# Mutating an antibody against a colicin/pyocin immunity protein

The surface this antibody covers combines helices and loops, with exposed hydrophobic side chains amid charged ones. It belongs to a colicin/pyocin immunity protein from Pseudonocardiaceae. All structures here come from models, and all binding effects are predicted from them rather than measured.

Target sequence: MEKLNREQMIALVERLMRPGFPEGEDAAAEDALVRSTGNPHVLDLIFHPEEGKEDLTAEEIVDEALTYRPFAL

Starting antibody variable domains: VH: QVQLQQPGTELVNPGASLKMSCKTSGYDITRFTMHWVKQTPGQGLEWIGAIFAKDGDTSYSQKFKGKATLTTDTSSSTAYMQLSSLTSEDSAVYYCARNATMILLYWGQGTSVTVSS VL: QIVLTQSPSSLAVSVGEKVTLSCKSSQSLFLAMVKRYGLAWYQQKSGRSPKLLLHWGSKRFSGVPDRFTGSGSGTDFTLTISSVKAEDLAVYYCQQYLGLPLTFGGGTKLEIK

Computed backbone of the complex, before any changes:
Amino acid sequence: MEKLNREQMIALVERLMRPGFPEGEDAAAEDALVRSTGNPHVLDLIFHPEEGKEDLTAEEIVDEALTYRPFAL
Amino acid sequence: QVQLQQPGTELVNPGASLKMSCKTSGYDITRFTMHWVKQTPGQGLEWIGAIFAKDGDTSYSQKFKGKATLTTDTSSSTAYMQLSSLTSEDSAVYYCARNATMILLYWGQGTSVTVSS
Amino acid sequence: QIVLTQSPSSLAVSVGEKVTLSCKSSQSLFLAMVKRYGLAWYQQKSGRSPKLLLHWGSKRFSGVPDRFTGSGSGTDFTLTISSVKAEDLAVYYCQQYLGLPLTFGGGTKLEIK
Repeated sequence: MEKLNREQMIALVERLMRPGFPEGEDAAAEDALVRSTGNPHVLDLIFHPEEGKEDLTAEEIVDEALTYRPFAL
Repeated sequence: QVQLQQPGTELVNPGASLKMSCKTSGYDITRFTMHWVKQTPGQGLEWIGAIFAKDGDTSYSQKFKGKATLTTDTSSSTAYMQLSSLTSEDSAVYYCARNATMILLYWGQGTSVTVSS
Repeated sequence: QIVLTQSPSSLAVSVGEKVTLSCKSSQSLFLAMVKRYGLAWYQQKSGRSPKLLLHWGSKRFSGVPDRFTGSGSGTDFTLTISSVKAEDLAVYYCQQYLGLPLTFGGGTKLEIK
């Protein structure tokens, strides 16, 4: 998948938060979100959130994913 | 705080239709999916369907297609389920439940529907 | 559709006992994208709506006491209560969210002697 804008990322996360996401499309969806956010842990924000973050909206998830900055050492 | 408010009881005649409400508060109804679940002593919990209020997209269990219709009114933050052609087999407690990701996190208190014989 | 079979249908135990509740699925609940099982456990006390206990097969939801643990994989899942309290009197349901329609197990009624 090409790089997504913010609204496209939100829509994709909304679809991923519903059961029955098409089998075989999941790898492309993950790749698109990782490339677009720069966050290799974006699926963890959706499916394995920290305590206290289990009830975020798709918009909040995307915005949190966009705050990721790997520390270069 | 997220709350889902449902009427407690409904007594209805066979053959009638019933539209029951699930009034939401504490969140934006357009950001989550509302699910509906039927509970009977003999059949336990049965998923009826779901609606995403943002675009009105619905999905239904095959058993409830033609029986249940899901709608929302985003201006009043309320989800609705209409049951048609009621029979005694429709007597049950009906829950609305809002997702968090793929799970049903917040539940209404349930509407107990009795279809008179 | 995915059938969930819970056993036993009911049991009675004393406060402080360990209990193990079974949920068996007609097919694997593994969700490859998440690398987890699409299974939740709910507690329902009489006259109340269901309350989420566990999701992804074994992960406690926030605020759930640590005496509730989940385990299992593939098609076979268990809910364990390590030391039952009187307040644990309830019916326990498993529920799959791998695919639509969402389906529930028939429930296990836990009674306190």

Numbering runs sequentially along each chain, and antibody residues are marked heavy or light. Initially, the heavy chain forms salt bridges with target E14, R18, D55 and E59, while both chains meet target P19 and F47. Each trial mutates the baseline, the best design so far.

## Heavy R31K and T101V

What follows from heavy R31K and T101V? The modelled interaction gets stronger, and this becomes the baseline. Lysine keeps arginine's salt bridge to target E59 and adds packing against it. Valine settles against target M17 and F47, where threonine only grazed M17 and I46. Replacing a hydroxyl with a methyl plausibly suits this hydrophobic patch, though either mutation could be responsible.

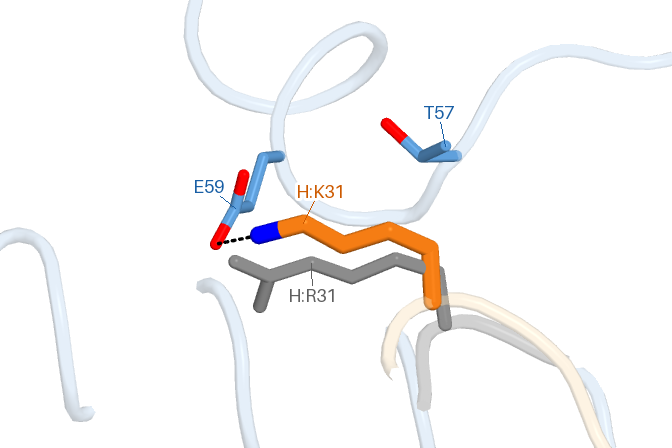
Heavy R31K beside target T57 and E59, with the old side chain gray, the new one orange and target residues blue. Only one of the repeated predictions is pictured each time, with dashes for its possible hydrogen bonds; the discussion ignores those that don't recur across predictions.

## Heavy K31T, F52Y and V101Y

How do heavy K31T, F52Y and V101Y fare? Predicted affinity falls sharply, so the baseline stays. Threonine cannot keep the salt bridge to target E59. Heavy Y52 hydrogen-bonds to target E14 but loses packing on R18, and heavy Y101 only brushes the patch that valine occupied, perhaps being too bulky.

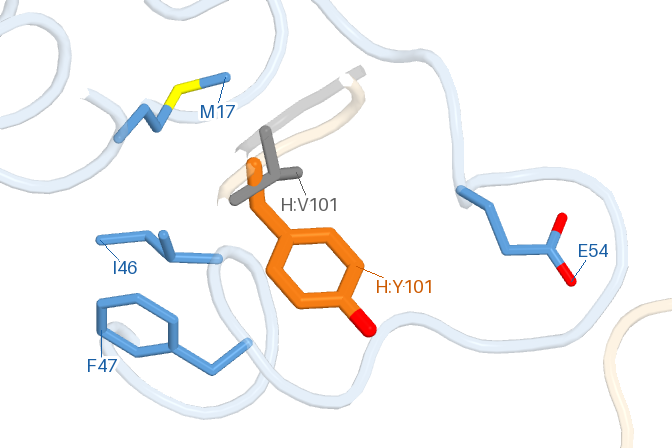
Heavy V101Y near target M17, I46, F47 and E54.

## Heavy L105M and light V34S

Do heavy L105M and light V34S matter? The ranking is essentially unchanged, and neither is kept. Methionine gives up leucine's packing on target D55. Serine preserves both the contact with target F47 and the backbone hydrogen bond to H48, which needs no particular side chain.

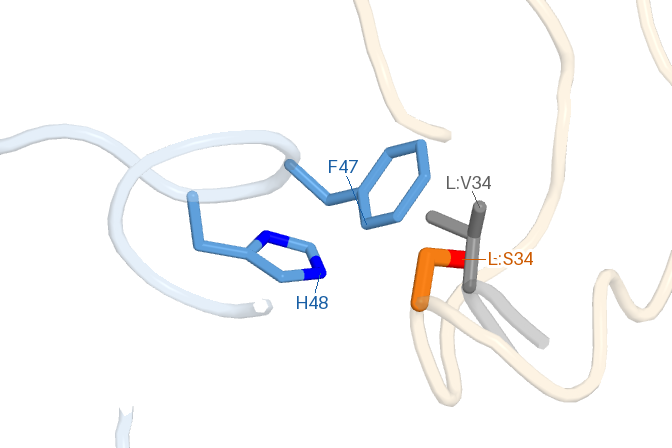
Light V34S beside target F47 and H48.

## Heavy F52L and light Y97Q

What about heavy F52L with light Y97Q? The design ranks far worse and is dropped. Leucine still meets target R18 but no longer packs on E14, while glutamine loses tyrosine's faint touch on P19. New salt bridges elsewhere do not compensate, and the broad ring of heavy F52 may be hard to replace.

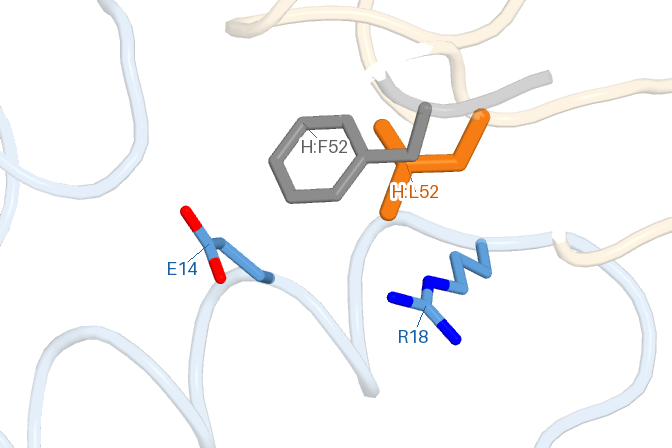
Heavy F52L near target E14 and R18.

## Heavy R98K and Y106F

What happens with heavy R98K and Y106F? The pair is expected to hurt and is discarded. Lysine retains the salt bridge to target D55, and phenylalanine grazes D55 as tyrosine did. These contacts leave the decline unexplained.

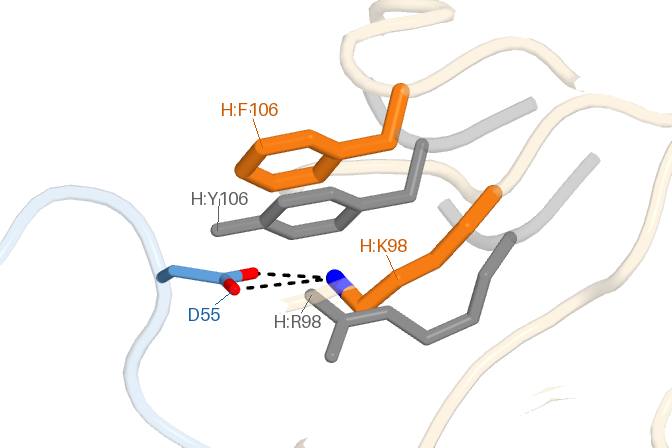
Heavy R98K and Y106F around target D55.

## Light A32K, G57A and L98A

How does the design respond to light A32K, G57A and L98A? Predicted affinity holds about level, and the baseline stands. The first two positions have no lasting target contact before or after, and alanine at the third sheds only a glancing touch on target P19 and G20.

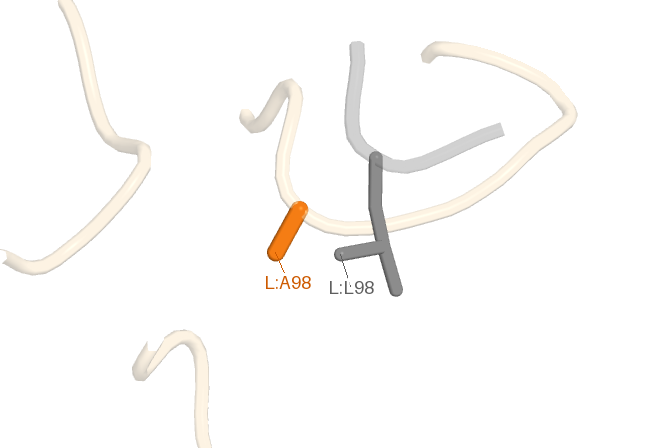
Light L98A, with no target residue close enough to draw.

## Heavy T33Y and K54L

Where do heavy T33Y and K54L lead? The modelled interaction gets much weaker, and both are dropped. Tyrosine packs on target M17, R18 and P19, where threonine scarcely reached R18. Leucine, however, abandons the salt bridge to target E14. That lost charge pair may outweigh the added packing.

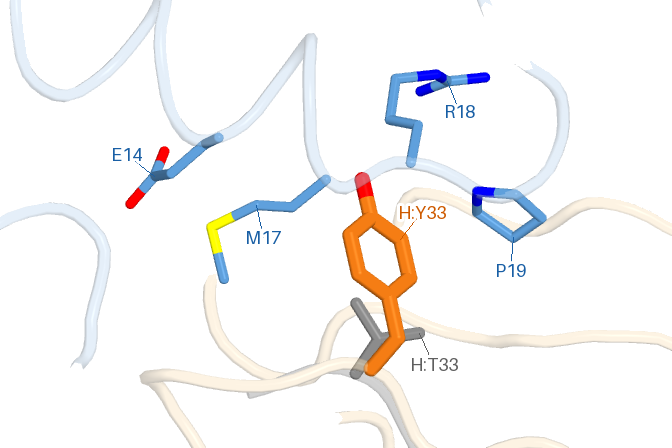
Heavy T33Y near target E14, M17, R18 and P19.

## Light M33L and R36D

What do light M33L and R36D bring? Predicted affinity rises, and both enter the baseline. Leucine keeps methionine's packing on target D26, L43 and F47, though not L16. Aspartate hydrogen-bonds to target H48, which arginine merely lay against in the previous baseline. A carboxylate is a natural partner for histidine and may contribute to the gain.

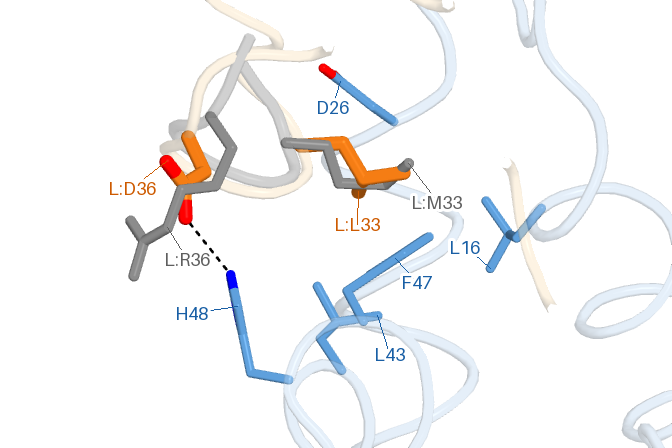
Light M33L and R36D with target L16, D26, L43, F47 and H48.

## Light L33F and S62Y

Do light L33F and S62Y shift the result? The design ranks about the same, leaving the baseline in place. Phenylalanine trades target L43 for L16 while keeping D26 and F47, suggesting room for different hydrophobic shapes. Tyrosine exchanges serine's hydrogen bond to target E54 for packing on E51.

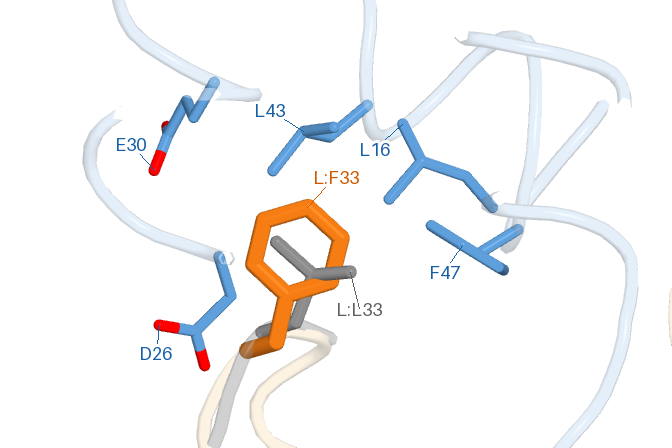
Light L33F among target L16, D26, E30, L43 and F47.

## Heavy K31R and light V34Y

How does heavy K31R combine with light V34Y? The combination is computed to be unfavorable and is set aside. Arginine keeps target T57 but loses the salt bridge to E59. Tyrosine extends beyond valine's contact with target F47 to L43, D44 and H48, hydrogen-bonding to D44. A wider footprint does not guarantee a better prediction.

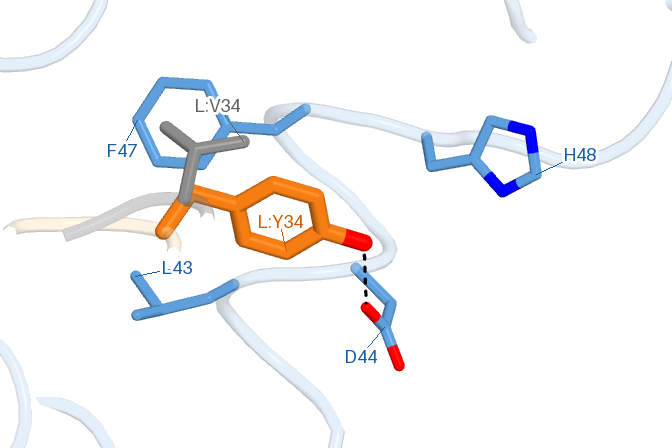
Light V34Y beside target L43, D44, F47 and H48.

## Heavy Y106I and light D36G

What comes of heavy Y106I and light D36G? The modelled interaction weakens, so the baseline remains. Isoleucine loses tyrosine's slight contact with target D55, and glycine has no side chain to bond with H48. This fits a useful role for light D36 without isolating it.

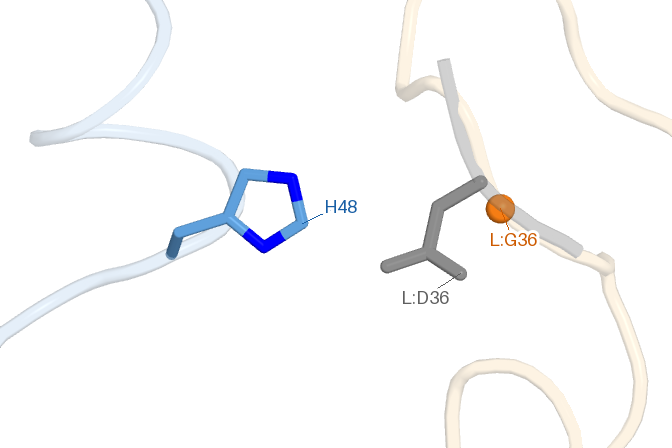
Light D36G near target H48.

## Heavy K54R and L105I

What is the effect of heavy K54R and L105I? Predicted affinity falls, and neither is adopted. Arginine maintains the salt bridge to target E14, but isoleucine only skims D55, where leucine packed. Heavy A100 also loses D55, so looser packing there may be the cost.

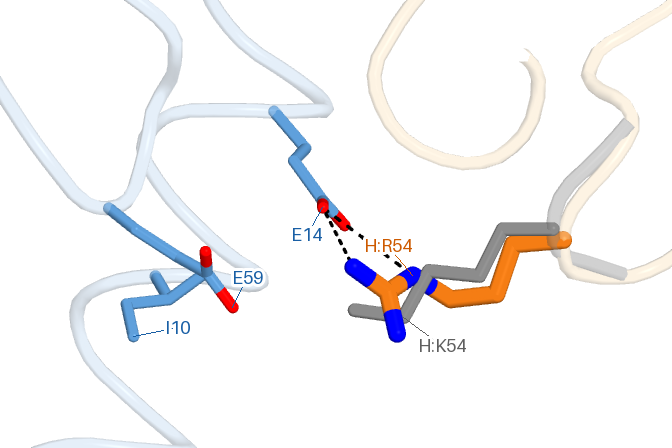
Heavy K54R near target I10, E14 and E59.

## Heavy D57G and light Y97F

How do heavy D57G and light Y97F compare with the baseline? They rank worse and are dropped. Glycine removes the salt bridge to target R18, while phenylalanine brushes P19 just as tyrosine did. The missing charge pair is the likelier cause.

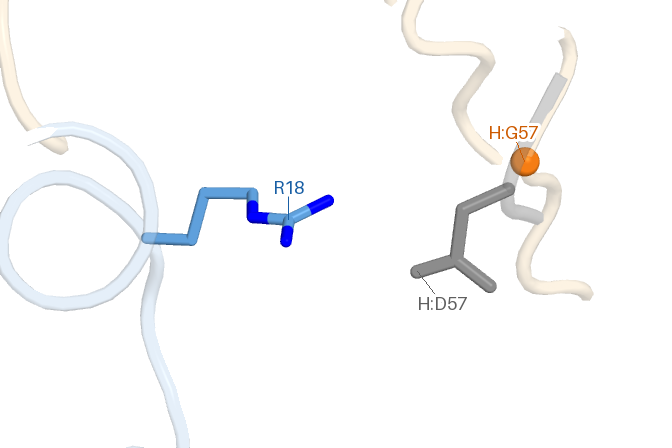
Heavy D57G near target R18.

## Heavy F52L, light L33R and G99F

What results from heavy F52L with light L33R and G99F? The set is computed to be highly unfavorable and is discarded. Heavy L52 again loses target E14, and light F99 gives up glycine's faint contact with G20. Light R33 gains a salt bridge to target D26 and a hydrogen bond to the L16 backbone, but places a charge beside hydrophobic F21 and F47. Both that placement and the missing heavy F52 ring could be costly.

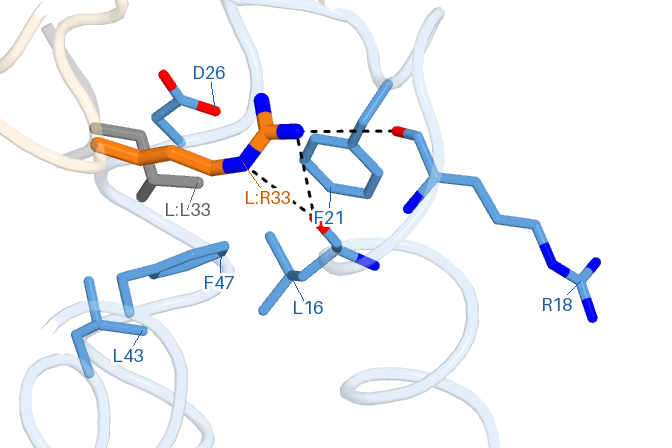
Light L33R among target L16, R18, F21, D26, L43 and F47.

## Heavy Y106R and light V34T

What do heavy Y106R and light V34T do? They are expected to hurt, and the baseline is retained. Arginine turns a marginal touch on target D55 into a salt bridge, and threonine packs on F47 as valine did. Heavy R98 already pairs with D55, so another positive charge may add little, while heavy A100 loses its packing there.

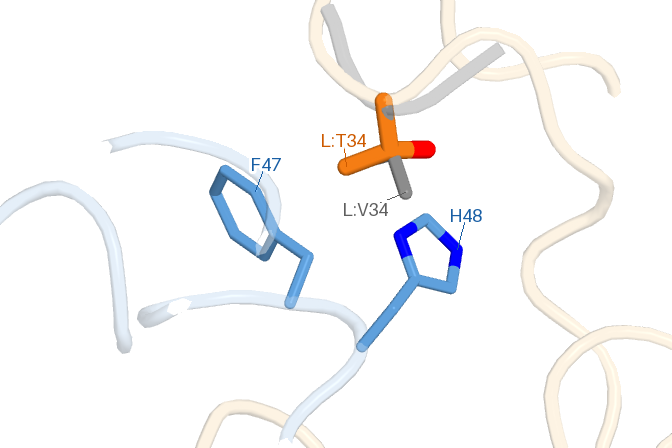
Light V34T beside target F47 and H48.

## Heavy T33W, N99Q and light L98A

How do heavy T33W and N99Q perform with light L98A? The design ranks better and becomes the baseline. Tryptophan packs on target R18 and P19, where threonine hardly reached R18. Glutamine, longer than asparagine, turns a passing touch into a hydrogen bond to the target M17 backbone. Light A98 makes no lasting contact and appeared earlier in a neutral trial, so the heavy mutations probably matter more. Unlike in the heavy T33Y trial, heavy K54 remains to engage target E14.

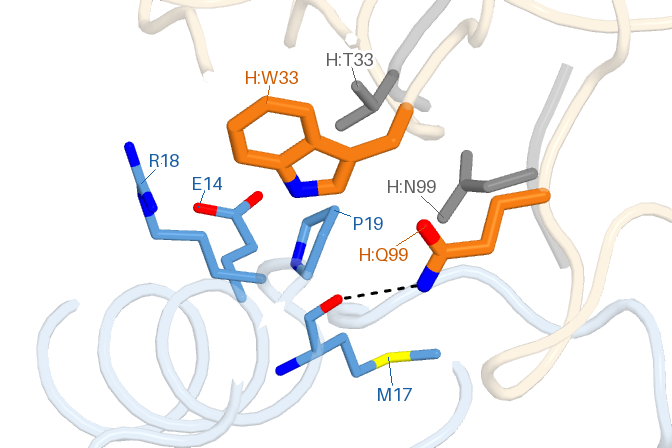
Heavy T33W and N99Q with target E14, M17, R18 and P19.

## The best design

The overall best carries heavy R31K, T33W, N99Q and T101V with light M33L, R36D and L98A. It ranks far better than the start, and its interface is predicted with confidence.

Its sequence: VH: QVQLQQPGTELVNPGASLKMSCKTSGYDITKFWMHWVKQTPGQGLEWIGAIFAKDGDTSYSQKFKGKATLTTDTSSSTAYMQLSSLTSEDSAVYYCARQAVMILLYWGQGTSVTVSS VL: QIVLTQSPSSLAVSVGEKVTLSCKSSQSLFLALVKDYGLAWYQQKSGRSPKLLLHWGSKRFSGVPDRFTGSGSGTDFTLTISSVKAEDLAVYYCQQYAGLPLTFGGGTKLEIK

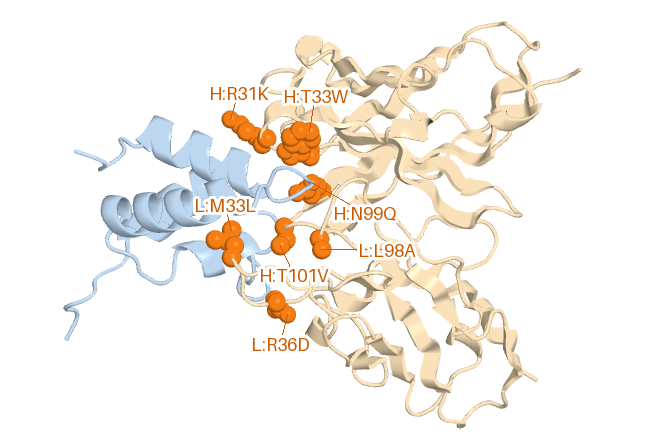
The whole final complex, with the target pale blue, the antibody pale orange and side chains that differ from the start as orange spheres.

## What this target wants

Because mutations came in groups, individual preferences are inferences. The predictions favor hydrophobic packing around target F47, supplied by heavy V101 and M102 and light L33, V34 and W56. They also favor heavy W33 over target R18 and P19, and heavy F52 against target E14.

Around that core, they favor matched polar partners: heavy K31 for target E59, heavy K54 for E14, heavy R98 for D55 and heavy D57 for R18. Light D36 hydrogen-bonds to target H48, and heavy Q99 to the M17 backbone.

They argue against removing these charge pairs, or replacing heavy F52 or Y106, since every design that did so ranked worse. Extra bulk at heavy 101 or light 34 and a charge at light 33 also look risky. New contacts seem most useful when the established ones survive.